A leucine on one of the target's loops sits where CDR1, CDR3 and the framework of a designed nanobody meet. The target is the UPF0102 protein HMPREF9020_01463 from Scardovia, and the site spans loops, helices and a stretch of strand. All structures and binding effects here are model predictions, and experiments might show otherwise.

The target sequence is: MSQTHVLKPLQGLWESKPHKDCLQPVASMTAKELGAYGETIACSYLERNGYRIIDRNWSCRYGELDIVALAPPTVAQPRRRLIIAEVKTRRSMLFGTPMEAITPQKLERMRRASFLWRDAHPAEGKRQTRFDAIAIDFEDSLKPTISHVKGI

The starting nanobody is: EVQLVESGGGVVQPGRSLRLSCAASGFTLSDSMIHWVRQAPGKGLEWIGDILWGGITVYNPSLKSLVTISRDDSTNTLYLQMNSLRAEDTAIYYCARVPDFKDSSSSSSDDYWGKGTLVTVSS

Predicted starting complex, target first:
């Protein structure tokens, strides 16, 4: 399934724009590198949408919280909610199927880890908490597909 | 009206450094995810890295020690600094724009590419 798009060294090829579907920014990344790239994209996406990132990759005995953020205030929720977001990153070339949902077991570990985080950060610990999932799905293009599920 | 114009290419000796520019018009660079890519003769496209909306840069792991991406918001210009150039760095270098994202599953949007600038590393 791995294909290399090789552009010939013809004059016309050097004068034309490359075909966007032949580029995979993540093709050379290990799984660890891909996950870090996806988390960086997720953080930038959240910040652009008015979230404030306050912690990343926070670890405890129950596991790791990928992103801890404050949601933007809205008319319905004027006090910012605490958002704990799990990030999943995939190469679309390897998997053309829909993103797998967060399991109940994973959500339970996130809930337990959130209690420890909130206890360790009392300034934010009283806020209403919402658990989110963010999927970063790379296609044969420069643009990842971002899916943000609020309240899992 | 969206335009990306690469410049700064040319012939350079191995071991030297070169800075490429990507001038943007019709949009604000800080509102987009911008990539640098290159294509060597007879090779496929190679992703160099990008700069995200907040100014954070991410690099192809195989190139990260050789390149630096930066952005000047006052001139709406993106830069690619390349150091310790080798013959294998001979390529056409492009910058490419990724449009704004939505907070739900987004449909594919077209990337916009510049015309490229040729870098030839030769003694």
């Amino acid at each position: 399934m791995s294909q290399t798009h090789v552009l010939k060294p013809l004059q016309g090829l050097w004068e034309s724009k490359p075909h966007k579907d032949c580029l995979q920014p993540v093709a050379s990344m290990t799984a660890k590198e891909l996950g870090a790239y996806g988390e960086t994209i997720a953080c930038s996406y959240l910040e652009r949408n008015g979230y404030r990132i306050i912690d990343r990759n926070w670890s405890c005995r129950y596991g790791e919280l990928d992103i801890v953020a404050l949601a933007p205030p809205t008319v319905a929720q004027p006090r910012r909610r605490l958002i704990i977001a799990e990030v999943k990153t995939r190469r679309s070339m390897l998997f053309g199927t829909p993103m797998e949902a967060i399991t109940p077991q994973k959500l339970e570990r996130m809930r337990r880890a959130s209690f420890l985080w909130r206890d360790a950060h009392p300034a934010e610990g009283k806020r209403q908490t919402r658990f989110d999932a963010i999927a970063i799905d790379f296609e044969d293009s420069l643009k990842p597909t971002i899916s943000h599920v609020k309240g899992i | 009206e969206v335009q990306l114009v690469e410049s700064g290419g040319g012939v350079v000796q191995p071991g030297r450094s070169l800075r490429l520019s990507c001038a943007a018009s019709g949009f604000t660079l800080s509102d987009s995810m911008i990539h640098w890519v290159r294509q060597a003769p007879g090779k496929g496209l190679e992703w160099i890295g990008d700069i995200l909306w907040g100014g954070i840069t991410v690099y192809n792991p195989s190139l990260k020690s050789l390149v630096t991406i930066s952005r000047d918001d006052s001139t709406n210009t993106l830069y690619l600094q390349m150091n310790s150039l080798r013959a294998e760095d001979t390529a056409i270098y492009y910058c490419a724009r990724v449009p704004d994202f939505k907070d739900s599953s987004s449909s594919s949007s077209d990337d916009y590419w510049g015309k490229g600038t040729l870098v030839t590393v030769s003694s």

Numbering runs sequentially along each chain, without an antibody scheme, making that leucine Leu142. Each candidate is made from, and compared with, the best design so far, and every mutation is in the binder.

## Ser106→Asn

Ser106 in CDR3 only grazes target Thr145, so what does Ser106→Asn do? Computed binding stays about level, and serine is kept. The pose shifts, leaving the asparagine brushing target Lys143. One marginal contact seems to have replaced another.

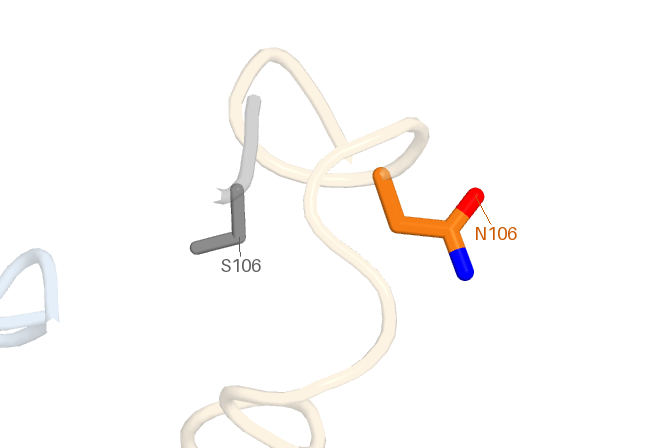
Ser106→Asn is shown with the old binder laid onto the new pose; close-ups draw old side chains gray, new ones orange and any nearby target residues blue. Here and below, any dashes link polar atoms that lie close in one sampled model; a bond that most other predictions lack is treated as absent in the text.

## Phe101→Leu

Phe101 in CDR3 rests against target Lys143, Pro144 and Ile146. What happens when Phe101→Leu removes its ring? Predicted binding hardly changes, and the mutation is set aside. Leucine loses Lys143 but still reaches Pro144 and Ile146, suggesting that a nonaromatic hydrophobic side chain can cover this patch.

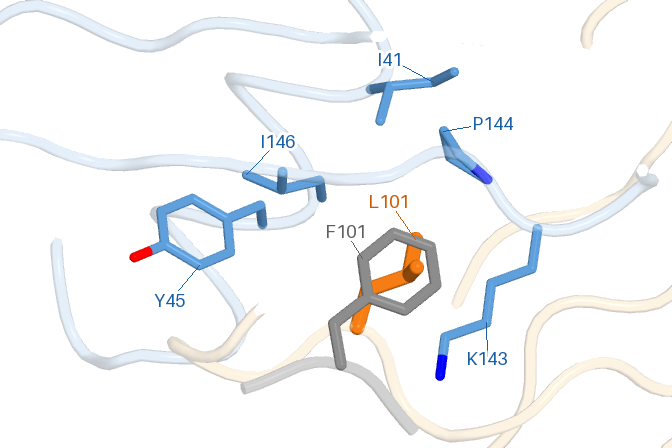
Phe101→Leu is shown with target Ile41, Tyr45, Lys143, Pro144 and Ile146.

## Ser30→Ala

How does Ser30→Ala fare, given that this CDR1 serine only skims target Arg48? The candidate is predicted to bind more weakly and is dropped. It has no reliable modelled placement, and the serine's faint contact does not explain the loss.

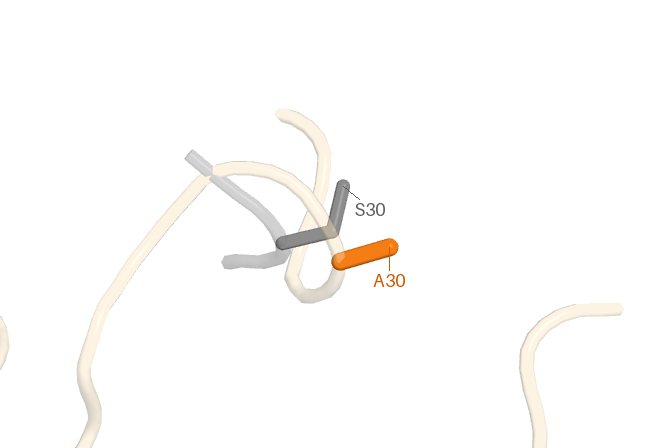
Ser30→Ala is shown with no target residue close enough to draw.

## His35→Val

His35 in CDR1 lies against target Leu142 and hydrogen-bonds to its backbone. What follows from His35→Val? Computed binding goes down sharply, so histidine stays. The new pose is uncertain, but valine is shorter and has no polar group, so it probably sacrifices both the fit and the hydrogen bond.

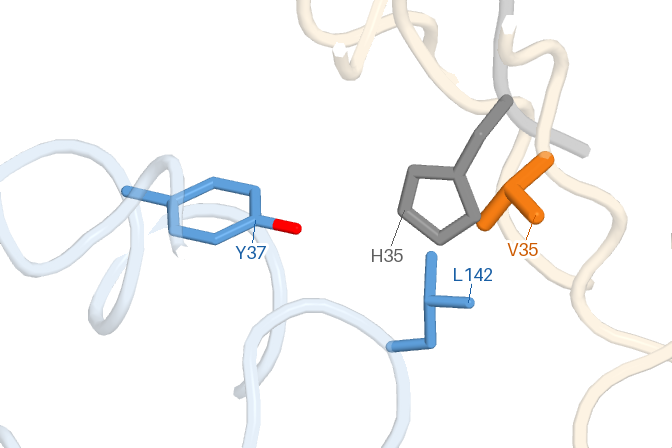
His35→Val is shown with target Tyr37 and Leu142.

## Phe101→Arg

What if Phe101→Arg puts a charge where the CDR3 ring meets target Lys143, Pro144 and Ile146? This version is predicted to bind more weakly, and phenylalanine remains. No dependable pose emerges. Since leucine is tolerated, the likely trouble is a positive charge on a hydrophobic patch beside a lysine.

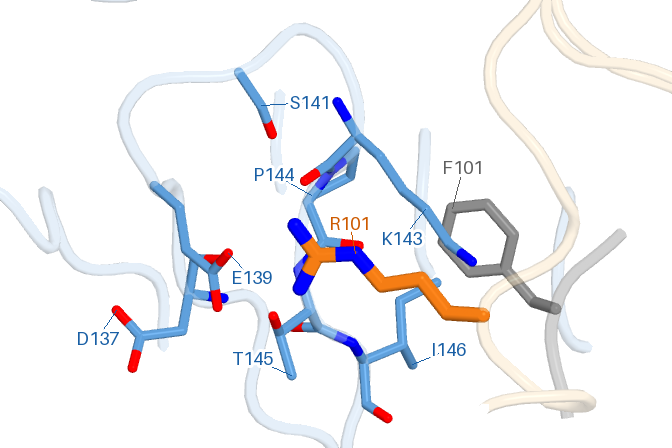
Phe101→Arg is laid onto the earlier pose, near target residues including Lys143, Pro144 and Ile146.

## Leu52→Lys

Leu52 in CDR2 nestles against Thr40, Ile41 and Ser44 on a target helix. How does that surface receive Leu52→Lys? Computed binding goes far down, and the candidate is discarded. Its contacts cannot be assigned with confidence. Burying lysine here would probably strip water from its charge without supplying an acidic partner.

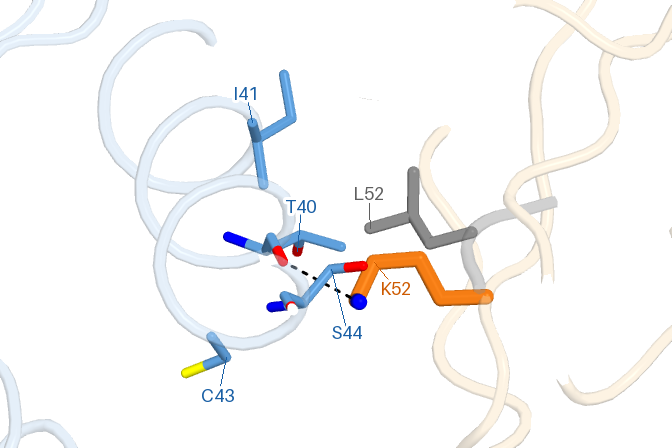
Leu52→Lys is shown with target Thr40, Ile41, Cys43 and Ser44.

## Val98→Phe

Val98 in CDR3 touches target Leu142 and Lys143. What does the added bulk of Val98→Phe bring? Predicted binding is much the same, and valine is retained. In a shifted pose, the ring meets target Lys20, Leu23 and Leu142, while binder His35 loses its hydrogen bond. Gains and losses may cancel, which suggests that this bond alone is not indispensable.

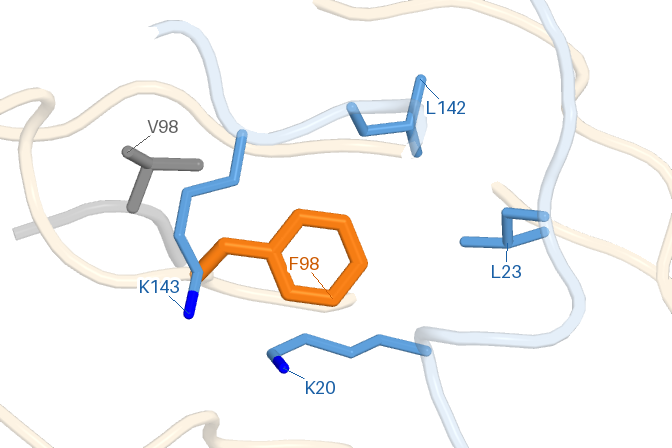
Val98→Phe is shown with target Lys20, Leu23, Leu142 and Lys143.

## His35→Tyr

And what of His35→Tyr, which enlarges the CDR1 ring that touches and hydrogen-bonds to target Leu142? The nanobody is predicted to bind far more weakly, so histidine again stays. There is no trustworthy pose to inspect. With both valine and tyrosine so costly, the position appears to need histidine's particular size and polarity.

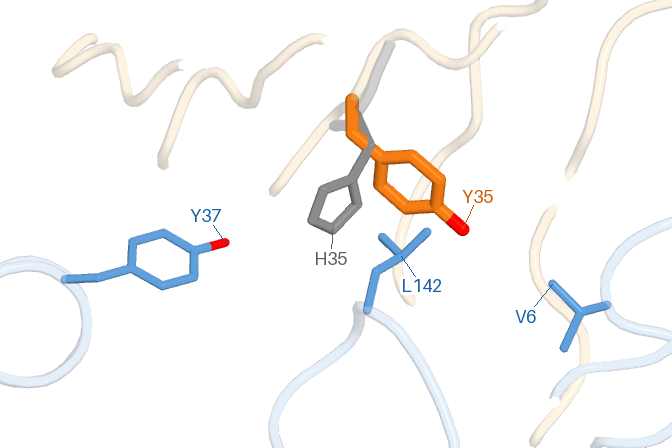
His35→Tyr is shown with target Val6, Tyr37 and Leu142.

## Ser109→Asn

Ser109 in CDR3 sits against target Lys143. Where does Ser109→Asn lead? Computed binding goes down, and the mutation is left behind. The binder's placement becomes doubtful; perhaps the larger amide crowds a spot where the two loops approach closely.

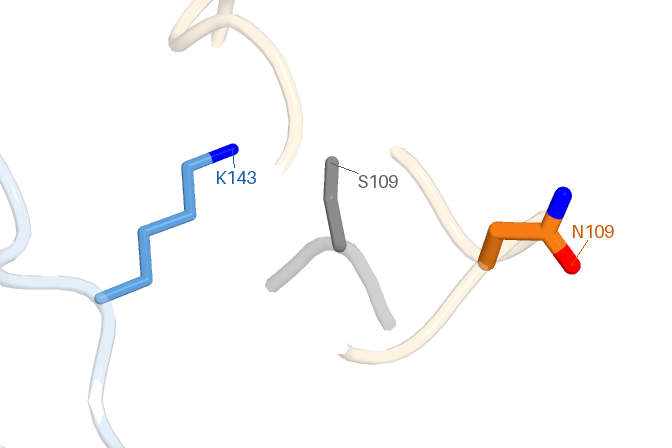
Ser109→Asn is laid onto the earlier pose beside target Lys143.

## Ser106→His

Back at the CDR3 serine that grazes target Thr145, what does Ser106→His do? The candidate is predicted to bind more weakly and is not kept. Its pose is unresolved. Asparagine is tolerated here, so the bulkier ring may disturb the loop, though the contacts offer no clear explanation.

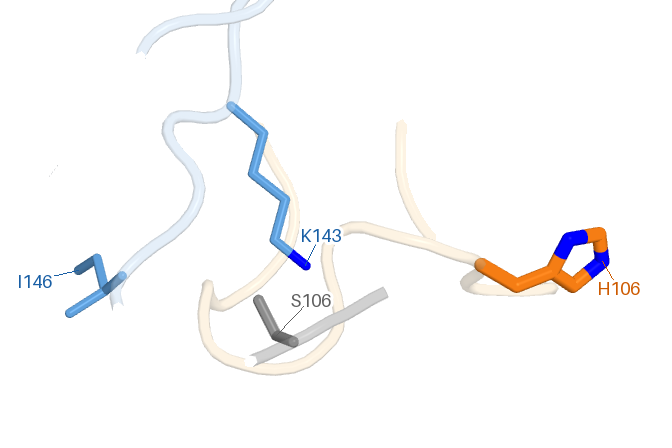
Ser106→His is laid onto the earlier pose with target Lys143 and Ile146.

## Lys102→Leu

Lys102 in CDR3 makes only glancing contact with target Tyr45. What happens when Lys102→Leu removes its charge? Computed binding goes up, making this the best design so far. The pose shifts: Leu102 lies against target Arg48, and binder Phe101 gains contact with Tyr45. Leucine plausibly removes repulsion between positive charges while covering the arginine's hydrocarbon stem.

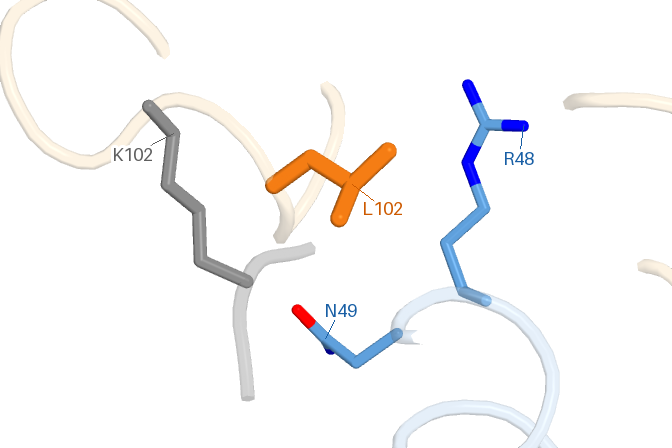
Lys102→Leu is shown with target Arg48 and Asn49, the old binder laid onto the new pose.

## Val58→Asp

With Leu102 carried forward, what does Val58→Asp do where CDR2 leans on target Tyr37? Computed binding drops steeply, and valine stays. The complex cannot be modelled with confidence. A carboxylate is costly to take out of water, and an aromatic surface probably offers little in return.

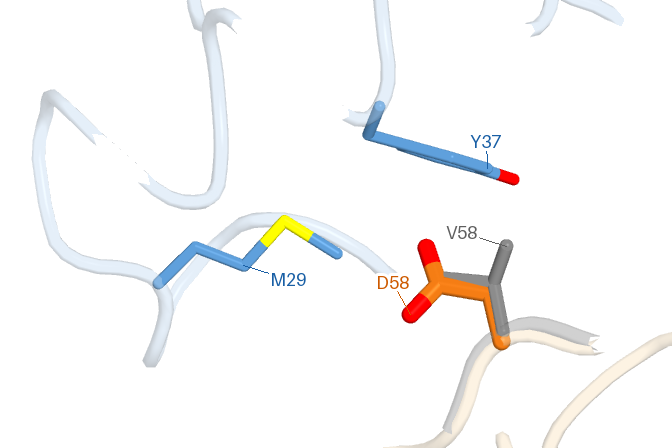
Val58→Asp is laid onto the earlier pose with target Met29 and Tyr37.

## Trp53→Tyr

Trp53 in CDR2 now rests on target Ser44. How does the smaller ring of Trp53→Tyr compare? The candidate is predicted to bind far more tightly and becomes the best design so far.

In a shifted pose, Tyr53 hydrogen-bonds through its backbone to Ser44 and lies against target Glu47 and Arg48. Contacts also change elsewhere, with binder Asp31 settling against Arg48. The slimmer ring may let the nanobody seat better along the helix.

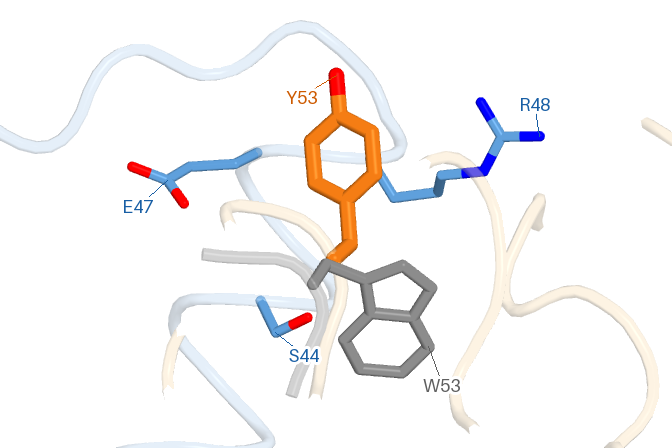
Trp53→Tyr is shown with target Ser44, Glu47 and Arg48.

## Ile56→Thr

In the design carrying Tyr53 and Leu102, Ile56 of CDR2 touches target Thr40. What does the more polar Ile56→Thr do? Computed binding holds roughly steady, and isoleucine is kept. Threonine makes the same contact, so either branched side chain seems adequate.

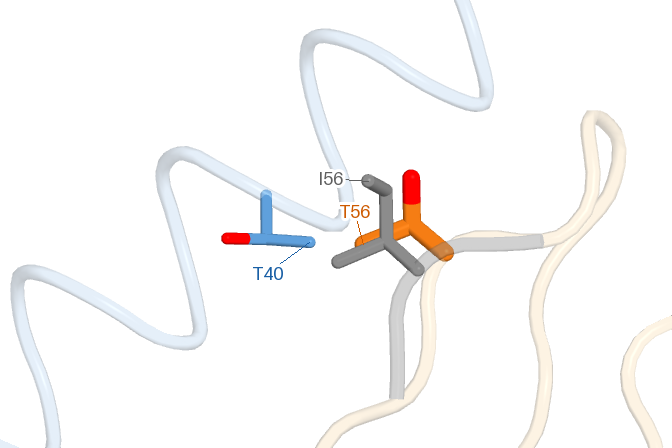
Ile56→Thr is shown with target Thr40.

## Tyr53→Phe

Tyr53 contacts target Glu47 and Arg48, with its backbone bonded to Ser44. What if Tyr53→Phe deletes just the hydroxyl? Down goes computed binding, so tyrosine remains. Phenylalanine keeps those same contacts, which therefore do not explain the loss, while others come and go elsewhere. The hydroxyl may suit the charged surroundings better than a bare ring does.

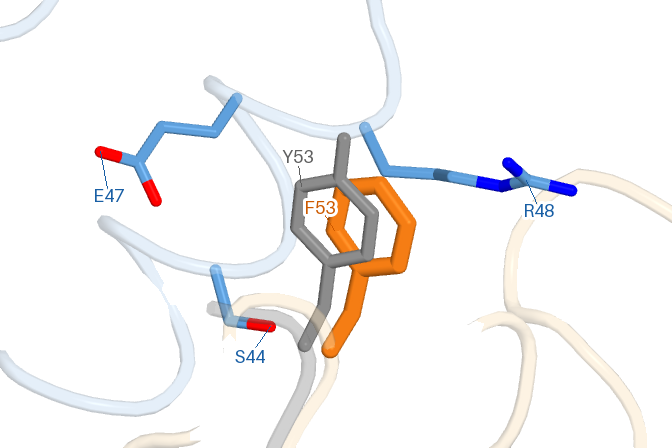
Tyr53→Phe is shown with target Ser44, Glu47 and Arg48.

## Asp111→Thr

Asp111 in CDR3 hydrogen-bonds through its backbone to target Lys20. What comes of Asp111→Thr? The nanobody is predicted to bind more tightly, and the mutation is kept. Thr111 gives up that bond and only brushes target Leu142 and Lys143, while binder Phe101 regains a contact with target Pro144 that was lost with Trp53→Tyr. Threonine's own contacts do not explain the gain, which may come from a change in CDR3's shape.

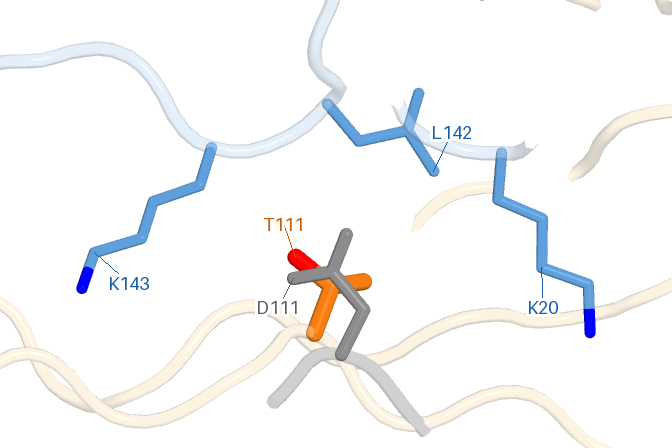
Asp111→Thr is shown with target Lys20, Leu142 and Lys143.

## What this target wants

The best design overall carries Trp53→Tyr, Lys102→Leu and Asp111→Thr, and is predicted to bind far more tightly than the start.

Its sequence is: EVQLVESGGGVVQPGRSLRLSCAASGFTLSDSMIHWVRQAPGKGLEWIGDILYGGITVYNPSLKSLVTISRDDSTNTLYLQMNSLRAEDTAIYYCARVPDFLDSSSSSSDTYWGKGTLVTVSS

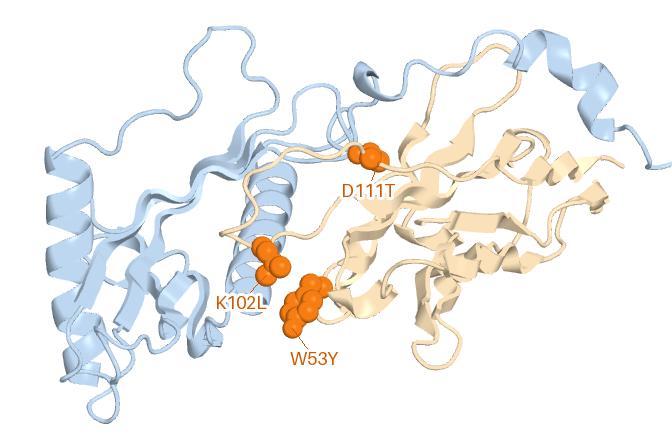
The final complex has the target in pale blue, the binder in pale orange and the side chains that differ from the start as orange spheres.

Along the target helix from Tyr37 to Asn49, the predictions favor hydrophobic side chains at binder positions 52 and 58, tyrosine over tryptophan or phenylalanine at 53, and leucine over lysine at 102, beside target Arg48. Around the target's Leu142 loop, they favor histidine at binder position 35, phenylalanine or leucine at 101, a small serine at 109 and threonine over aspartate at 111. Positions 56 and 98 allow some latitude.

The modelled interface also pairs binder Asp50, Asp100 and Asp103 with target Tyr37, Arg48 and Lys150 respectively, and uses framework residues such as Trp47, though no candidate tests these.

The predictions argue against the charges tried at binder positions 52, 58 and 101, and against replacing His35. They also counsel care at lightly engaged positions such as Ser30 and Ser106, where a mutation can lower computed binding despite little contact with the target.